# Minibinder variants against a bacterial regulator of ribonuclease activity B domain-containing protein

Target sequence: MKYPDDDIGNVFRRMEESNFDFSKEHVVDFYAVFATEKEADSVARMFLADKTRYENIETRPYDEGGMELEISKKMLVTYDSVLELQELLAERVALVRGYLDGWGVMQE

Starting binder sequence: MKAKGTIYARPVRTPGVVDFVFKWKTENGRELIIFVLFTFDDPIDALKRMIRIIKRKLKELGLEAEIEVAN

The two are predicted to dock like this:
């Protein structure tokens, strides 16, 4: 099939079925959660130090306790570009025992 | 401006993971679609997170959300 049979691939099939415009850049949001503000800030600073320019790097209290980090990047939305950012975030949060929470994209 | 929309949640292959599609049309005919994939310990928490994210994203566009959940 055009997309892998995994969780990310399933979302891409839904985007295709909904006439998502893959020819345009969209802002994609990626989420991680941490037990403490210090851990979330540590990872946020890693993203702030990147040469890549992000649309948003923001921490917020998480409703269940702890902290959430949102990383937003404007990109052409492909399986590989989403996976690349997911893997980068996963690598960085592992340094402080954070974990991935999810990702999303909005189209107007 | 208010936006009215419906959340559709579908189970995915990995236990403890759900994806959501939220579709809505604003009063002036703009159509907005949000695709989200989350991990969760509890399905109710995942839904609350989806609703929170939708409201925040709509607020960034100057919109207020009226959200209904569909099965």
């Amino acid at each position: 099939m055009k997309y892998p049979d995994d969780d990310i691939g399933n979302v891409f099939r839904r985007m295709e079925e909904s006439n998502f415009d893959f020819s345009k850049e969209h802002v994609v949001d990626f989420y991680a959660v941490f037990a403490t503000e210090k851990e979330a800030d540590s990872v946020a600073r890693m993203f702030l130090a990147d040469k890549t320019r992000y649309e948003n790097i923001e921490t917020r209290p998480y409703d269940e306790g702890g902290m959430e980090l949102e990383i937003s990047k404007k990109m052409l939305v492909t399986y590989d570009s989403v996976l690349e950012l997911q893997e980068l975030l996963a690598e960085r949060v592992a340094l402080v025992r954070g974990y991935l929470d999810g990702w999303g994209v909005m189209q107007e | 401006m208010k936006a009215k929309g419906t959340i559709y949640a579908r189970p995915v292959r990995t236990p403890g993971v759900v994806d959501f599609v939220f579709k809505w049309k604003t009063e002036n005919g703009r159509e907005l679609i949000i695709f989200v994939l989350f991990t969760f310990d509890d399905p109710i928490d995942a839904l609350k997170r989806m609703i929170r994210i939708i409201k925040r994203k709509l607020k960034e566009l100057g919109l207020e959300a009226e959200i209904e959940v569909a099965n």

Nothing was measured: all structures and effects on binding were computational predictions.

## Trial 1: F38L

F38L was predicted to be highly advantageous and gave the new parent, the design carried forward. In the binder's third strand, Phe38 had rested against target Asp101 and Gly102, which leucine only grazed. Binder Thr39 gained a hydrogen bond to Asp101, while the binder's helix lost packing on target Asp63 and a salt bridge to Glu68. The smaller side chain may have let the paired binder and target strands settle together more comfortably.

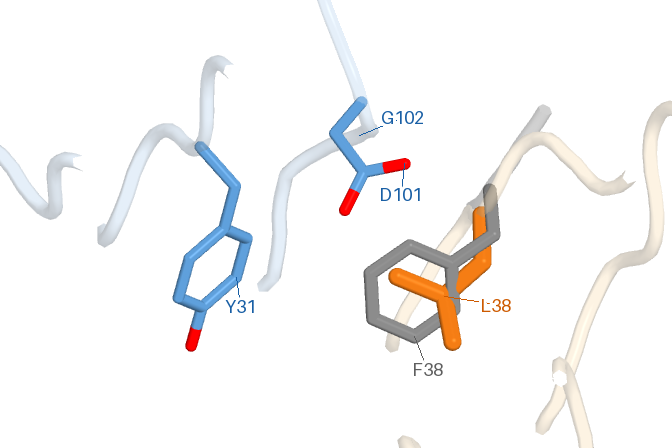
F38L, with the old side chain in gray, the new in orange, and target Tyr31, Asp101 and Gly102 in blue. These views use one predicted model apiece and draw its polar contacts as dashes; some don't hold up in repeat predictions, and the text doesn't count them.

## Trial 2: D19I

The second-strand mutation D19I was predicted to be advantageous and was kept. Aspartate had formed a salt bridge with target Arg14; isoleucine instead lay against Asn10 and Val11 of the same helix, and binder Val12 also reached Asn10. Nonpolar packing around Val11 apparently outweighed the lost charge pair.

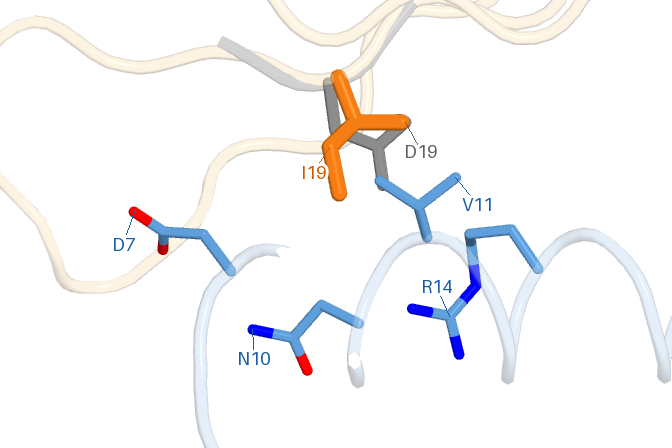
D19I beside target Asp7, Asn10, Val11 and Arg14.

## Trial 3: R10Y+L32G

Together, R10Y+L32G were predicted to be advantageous, and both entered the parent. In the first strand, Tyr10 preserved packing on target Arg14 while removing a nearby like charge. In the third, Gly32 gave up leucine's contact with target Met106 and only brushed Gln107 and Glu108, while binder Trp24 met Met106. Relief of repulsion or repacking could have helped, but neither mutation was tested alone.

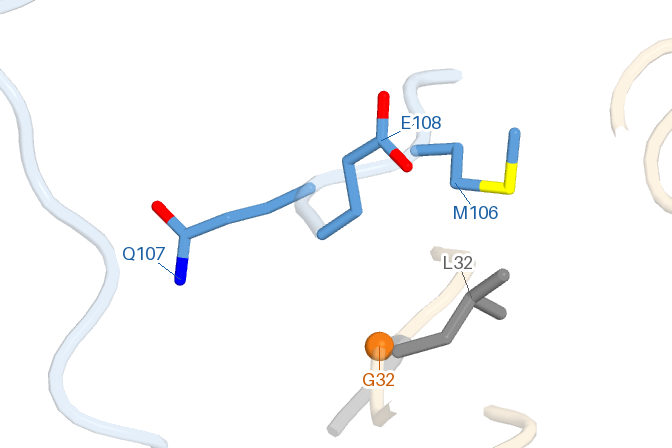
L32G with target Met106, Gln107 and Glu108.

## Trial 4: R13K+T39S

R13K+T39S was predicted to be tolerated without benefit, so the parent stood. Lys13 retained the binder loop's salt bridge to target Asp5. Ser39, like threonine, hydrogen-bonded to the target backbone at Leu100 and Asp101. Conserving the charge and the hydroxyl probably preserved what these positions supplied.

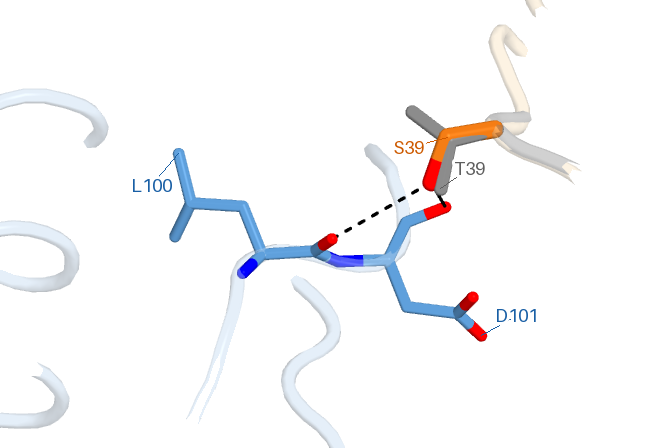
T39S next to target Leu100 and Asp101.

## Trial 5: F35K

F35K was predicted to be severely damaging and was discarded. From the third strand, Phe35 had nestled among target Arg14, Met15, Ser18, Phe20 and Val105. Lysine kept the backbone hydrogen bond to Val105, touched Arg14 and Met15, and hydrogen-bonded to Ser18, but lost the packing on Phe20 and Val105. The likely cost was placing a positive charge in a largely nonpolar pocket beside an arginine.

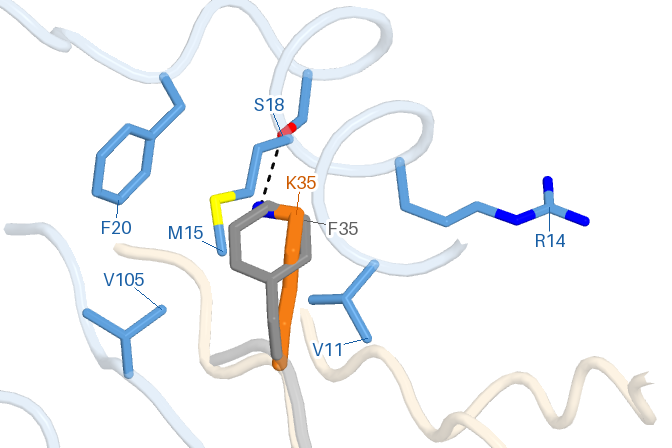
F35K among target Val11, Arg14, Met15, Ser18, Phe20 and Val105.

## Trial 6: I34M

The prediction for I34M was neutral, leaving the parent unchanged. Both side chains reached from the third strand to target Met106, although binder Lys57 lost its contact with that residue. One hydrophobic side chain seemed able to replace another here.

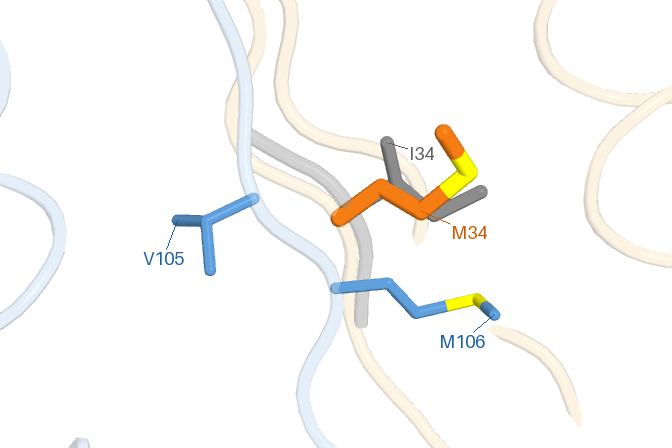
I34M alongside target Val105 and Met106.

## Trial 7: Y10Q

Y10Q was predicted to be tolerated but was not adopted. Glutamine lay against target Arg14, as tyrosine had, and added a hydrogen bond to it. An aromatic ring thus appeared unnecessary, since either uncharged residue could accompany the arginine without repelling it.

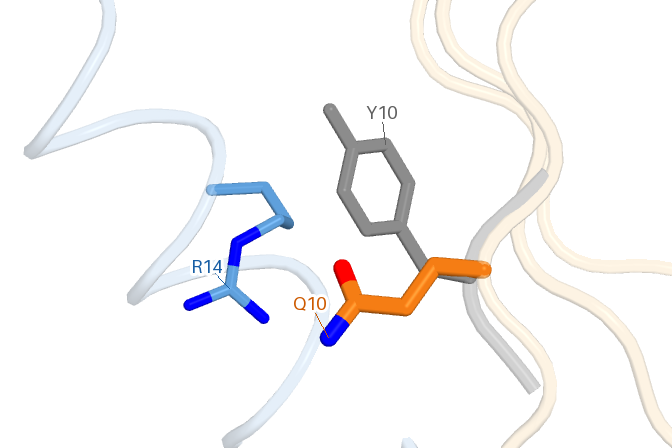
Y10Q beside target Arg14.

## Trial 8: L58G

In the binder's helix, L58G was predicted to be neutral, and the parent was retained. Leucine had only skimmed target Met106, and glycine made no lasting target contact, so there was probably little interface to lose.

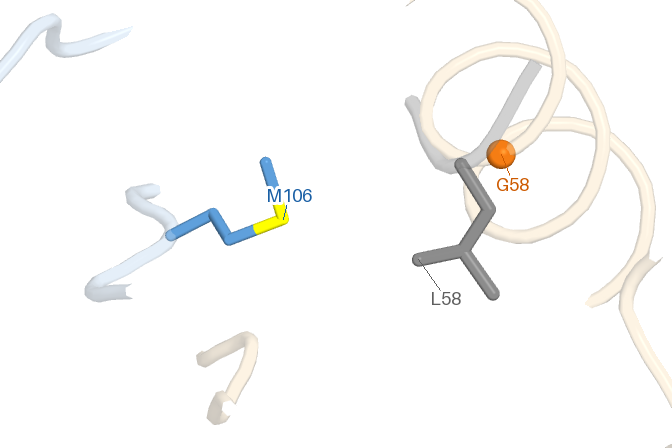
L58G shown with target Met106.

## Trial 9: F35L+R52H

The pair F35L+R52H was predicted to be tolerated and did not displace the parent. Leu35 held on to target Arg14, Met15 and Val105, though not Ser18 or Phe20. On the binder's helix, His52 replaced salt bridges to target Asp63 and Glu64 with a hydrogen bond to Asp63. Set against F35K, this suggested that nonpolar character mattered more than aromaticity at position 35, although His52 or new packing on target Ser18, Gly104 and Gln107 might have offset a loss.

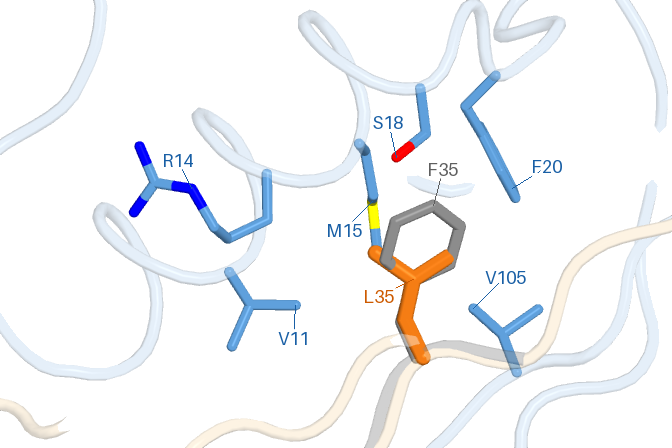
F35L among target Val11, Arg14, Met15, Ser18, Phe20 and Val105.

## Trial 10: L58I

No appreciable change was predicted for L58I, and the parent kept leucine. Isoleucine lost the marginal contact with target Met106, as did binder Trp24 its packing there, while binder Arg49 gained a hydrogen bond to the backbone of target Asp101. Hydrophobic bulk at position 58 seemed to offer no more than glycine had.

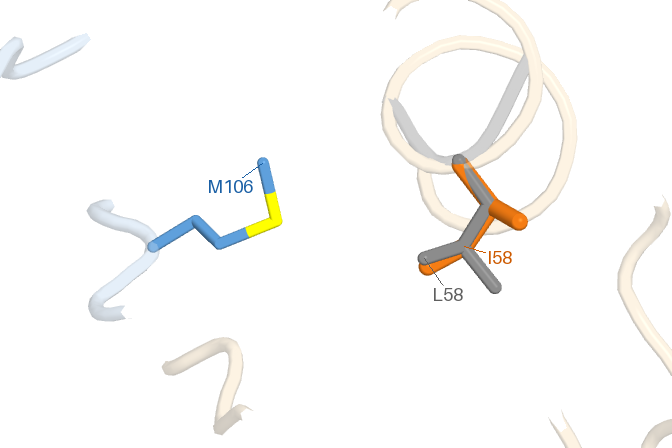
L58I shown with target Met106.

## Trial 11: L61Q

L61Q, further along the binder's helix, was predicted to be tolerated, with no gain to carry forward. Glutamine leaned on target Met106 just as leucine had, perhaps using its methylene groups while its amide stayed exposed.

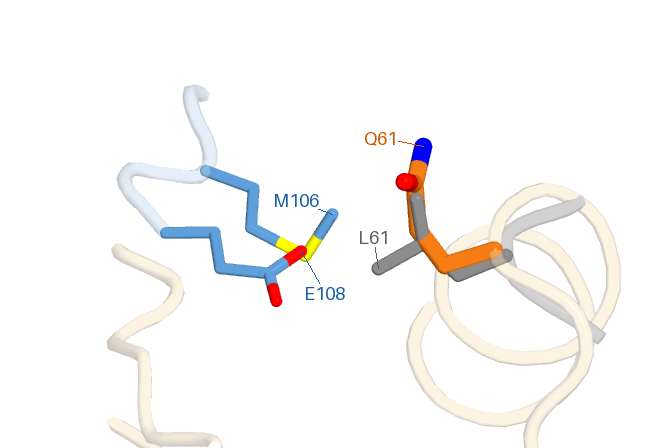
L61Q near target Met106 and Glu108.

## Trial 12: W24A+L37V

W24A+L37V was predicted to be damaging and was set aside. In the second strand, Ala24 lost tryptophan's packing on target Met106 and Glu108, and the salt bridge from binder Arg30 to Glu108 also disappeared. In the third, Val37 kept leucine's contacts with target Val11 and Trp103, including the backbone hydrogen bond, but no longer reached Asp7. Reduced packing was a plausible cause, though the cost could not be assigned to either mutation.

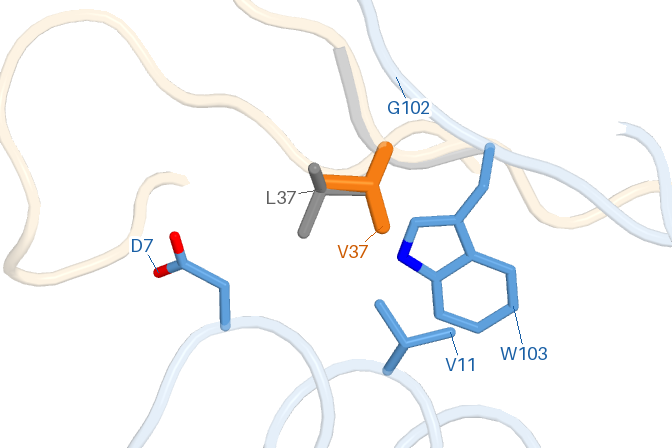
L37V with target Asp7, Val11, Gly102 and Trp103.

## Trial 13: L58S

L58S left predicted binding about the same, and the parent remained. Serine had no persistent contact with the target, and binder Trp24 again slipped off target Met106. With glycine, isoleucine and serine all tolerated, leucine's light touch on Met106 appeared dispensable.

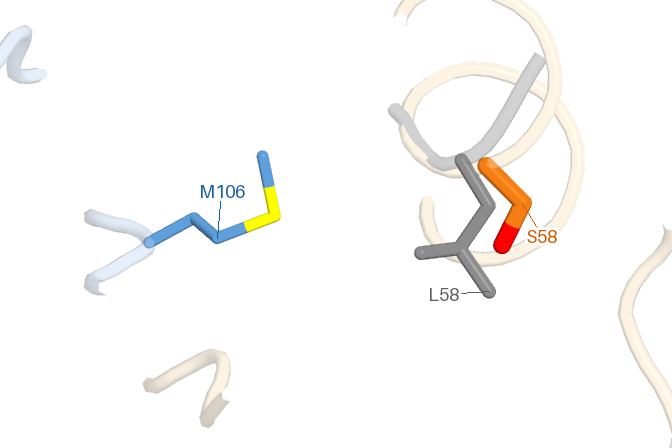
L58S shown with target Met106.

## Trial 14: R49K

The helix mutation R49K was predicted to be neutral and was not kept. Lysine reproduced arginine's hydrogen bond to target Tyr62 and salt bridge to Asp101, while its packing shifted from Tyr62 to Asp101. Either cation evidently suited these partners.

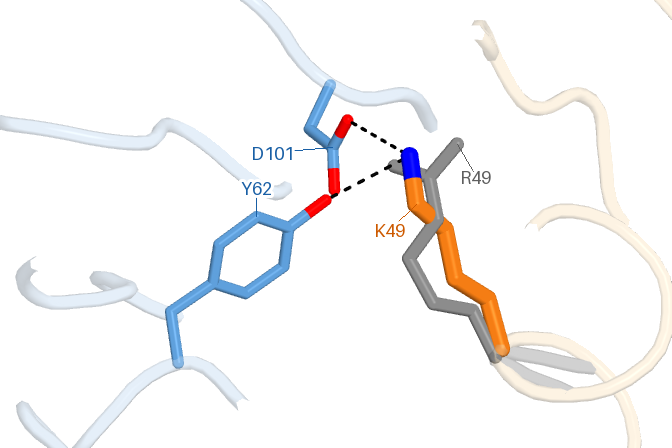
R49K beside target Tyr62 and Asp101.

## Trial 15: R13T+R49Q

R13T+R49Q was predicted to be tolerated, leaving the parent in place. Thr13 lost the salt bridge to target Asp5. Gln49 exchanged arginine's contacts with target Tyr62 and its salt bridge to Asp101 for hydrogen bonds to Glu68 and Asp101, and binder Leu38 settled against Asp101. Neither positive charge seemed essential, possibly because the new contacts compensated.

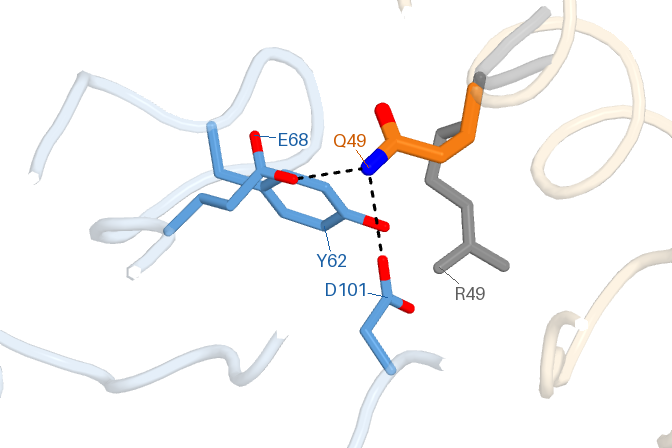
R49Q with target Tyr62, Glu68 and Asp101.

## Trial 16: V12I

For V12I, in the binder's loop, the predicted effect was neutral, and valine stayed. Isoleucine maintained the contact with target Asn10 and extended to Asp7, against which binder Thr14 also packed. The contacts did not explain why this brought no benefit.

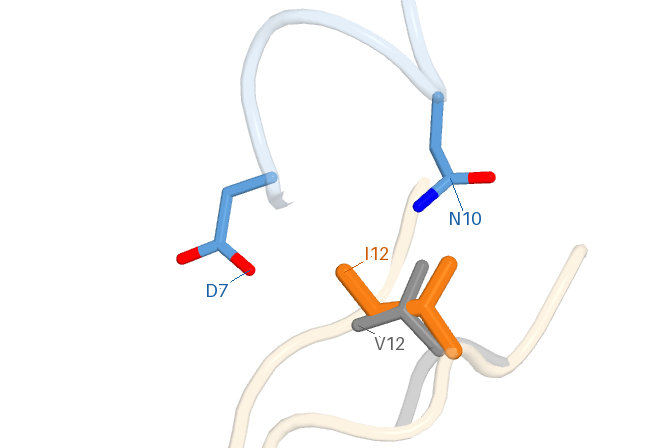
V12I near target Asp7 and Asn10.

## The final design: R10Y+D19I+L32G+F38L

The parent established in trial 3 was the best design overall. Relative to the start, its mutations were predicted to be highly advantageous, and its interface was modelled with confidence.

Final binder sequence: MKAKGTIYAYPVRTPGVVIFVFKWKTENGREGIIFVLLTFDDPIDALKRMIRIIKRKLKELGLEAEIEVAN

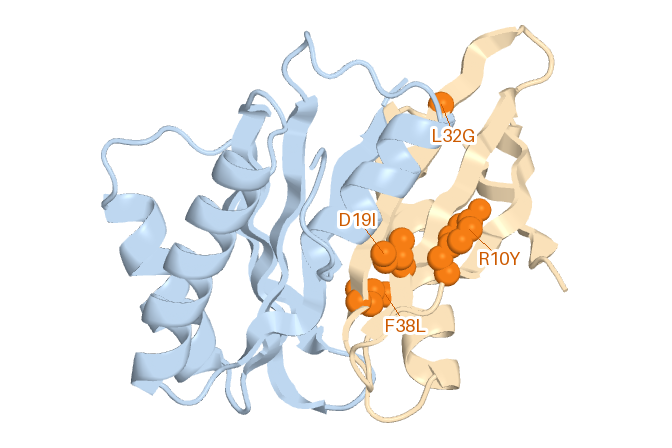
The final complex, with the target in pale blue, the binder in pale orange, and side chains differing from the start as orange spheres.

## What the target wanted from a binder

The predictions favored a binder strand paired with the target's own, with backbone hydrogen bonds from binder positions 33, 35, 37 and 39 to target Gln107, Val105, Trp103 and Asp101. Along it, position 35 called for a hydrophobic side chain, phenylalanine or probably leucine, and position 38 preferred leucine to phenylalanine. Facing the target's helix, isoleucine suited binder position 19 better than aspartate, and uncharged tyrosine or glutamine served at position 10. Binder Trp24 and Leu37 were best retained, while Gly32 was supported only in combination with Tyr10.

Binder positions 12, 34, 58 and 61 accepted the substitutions tried, and the salt bridges from 13, 49 and 52 appeared dispensable. The predictions argued chiefly against lysine at position 35, a bulky ring at 38, and shrinking the side chains at 24 and 37 together.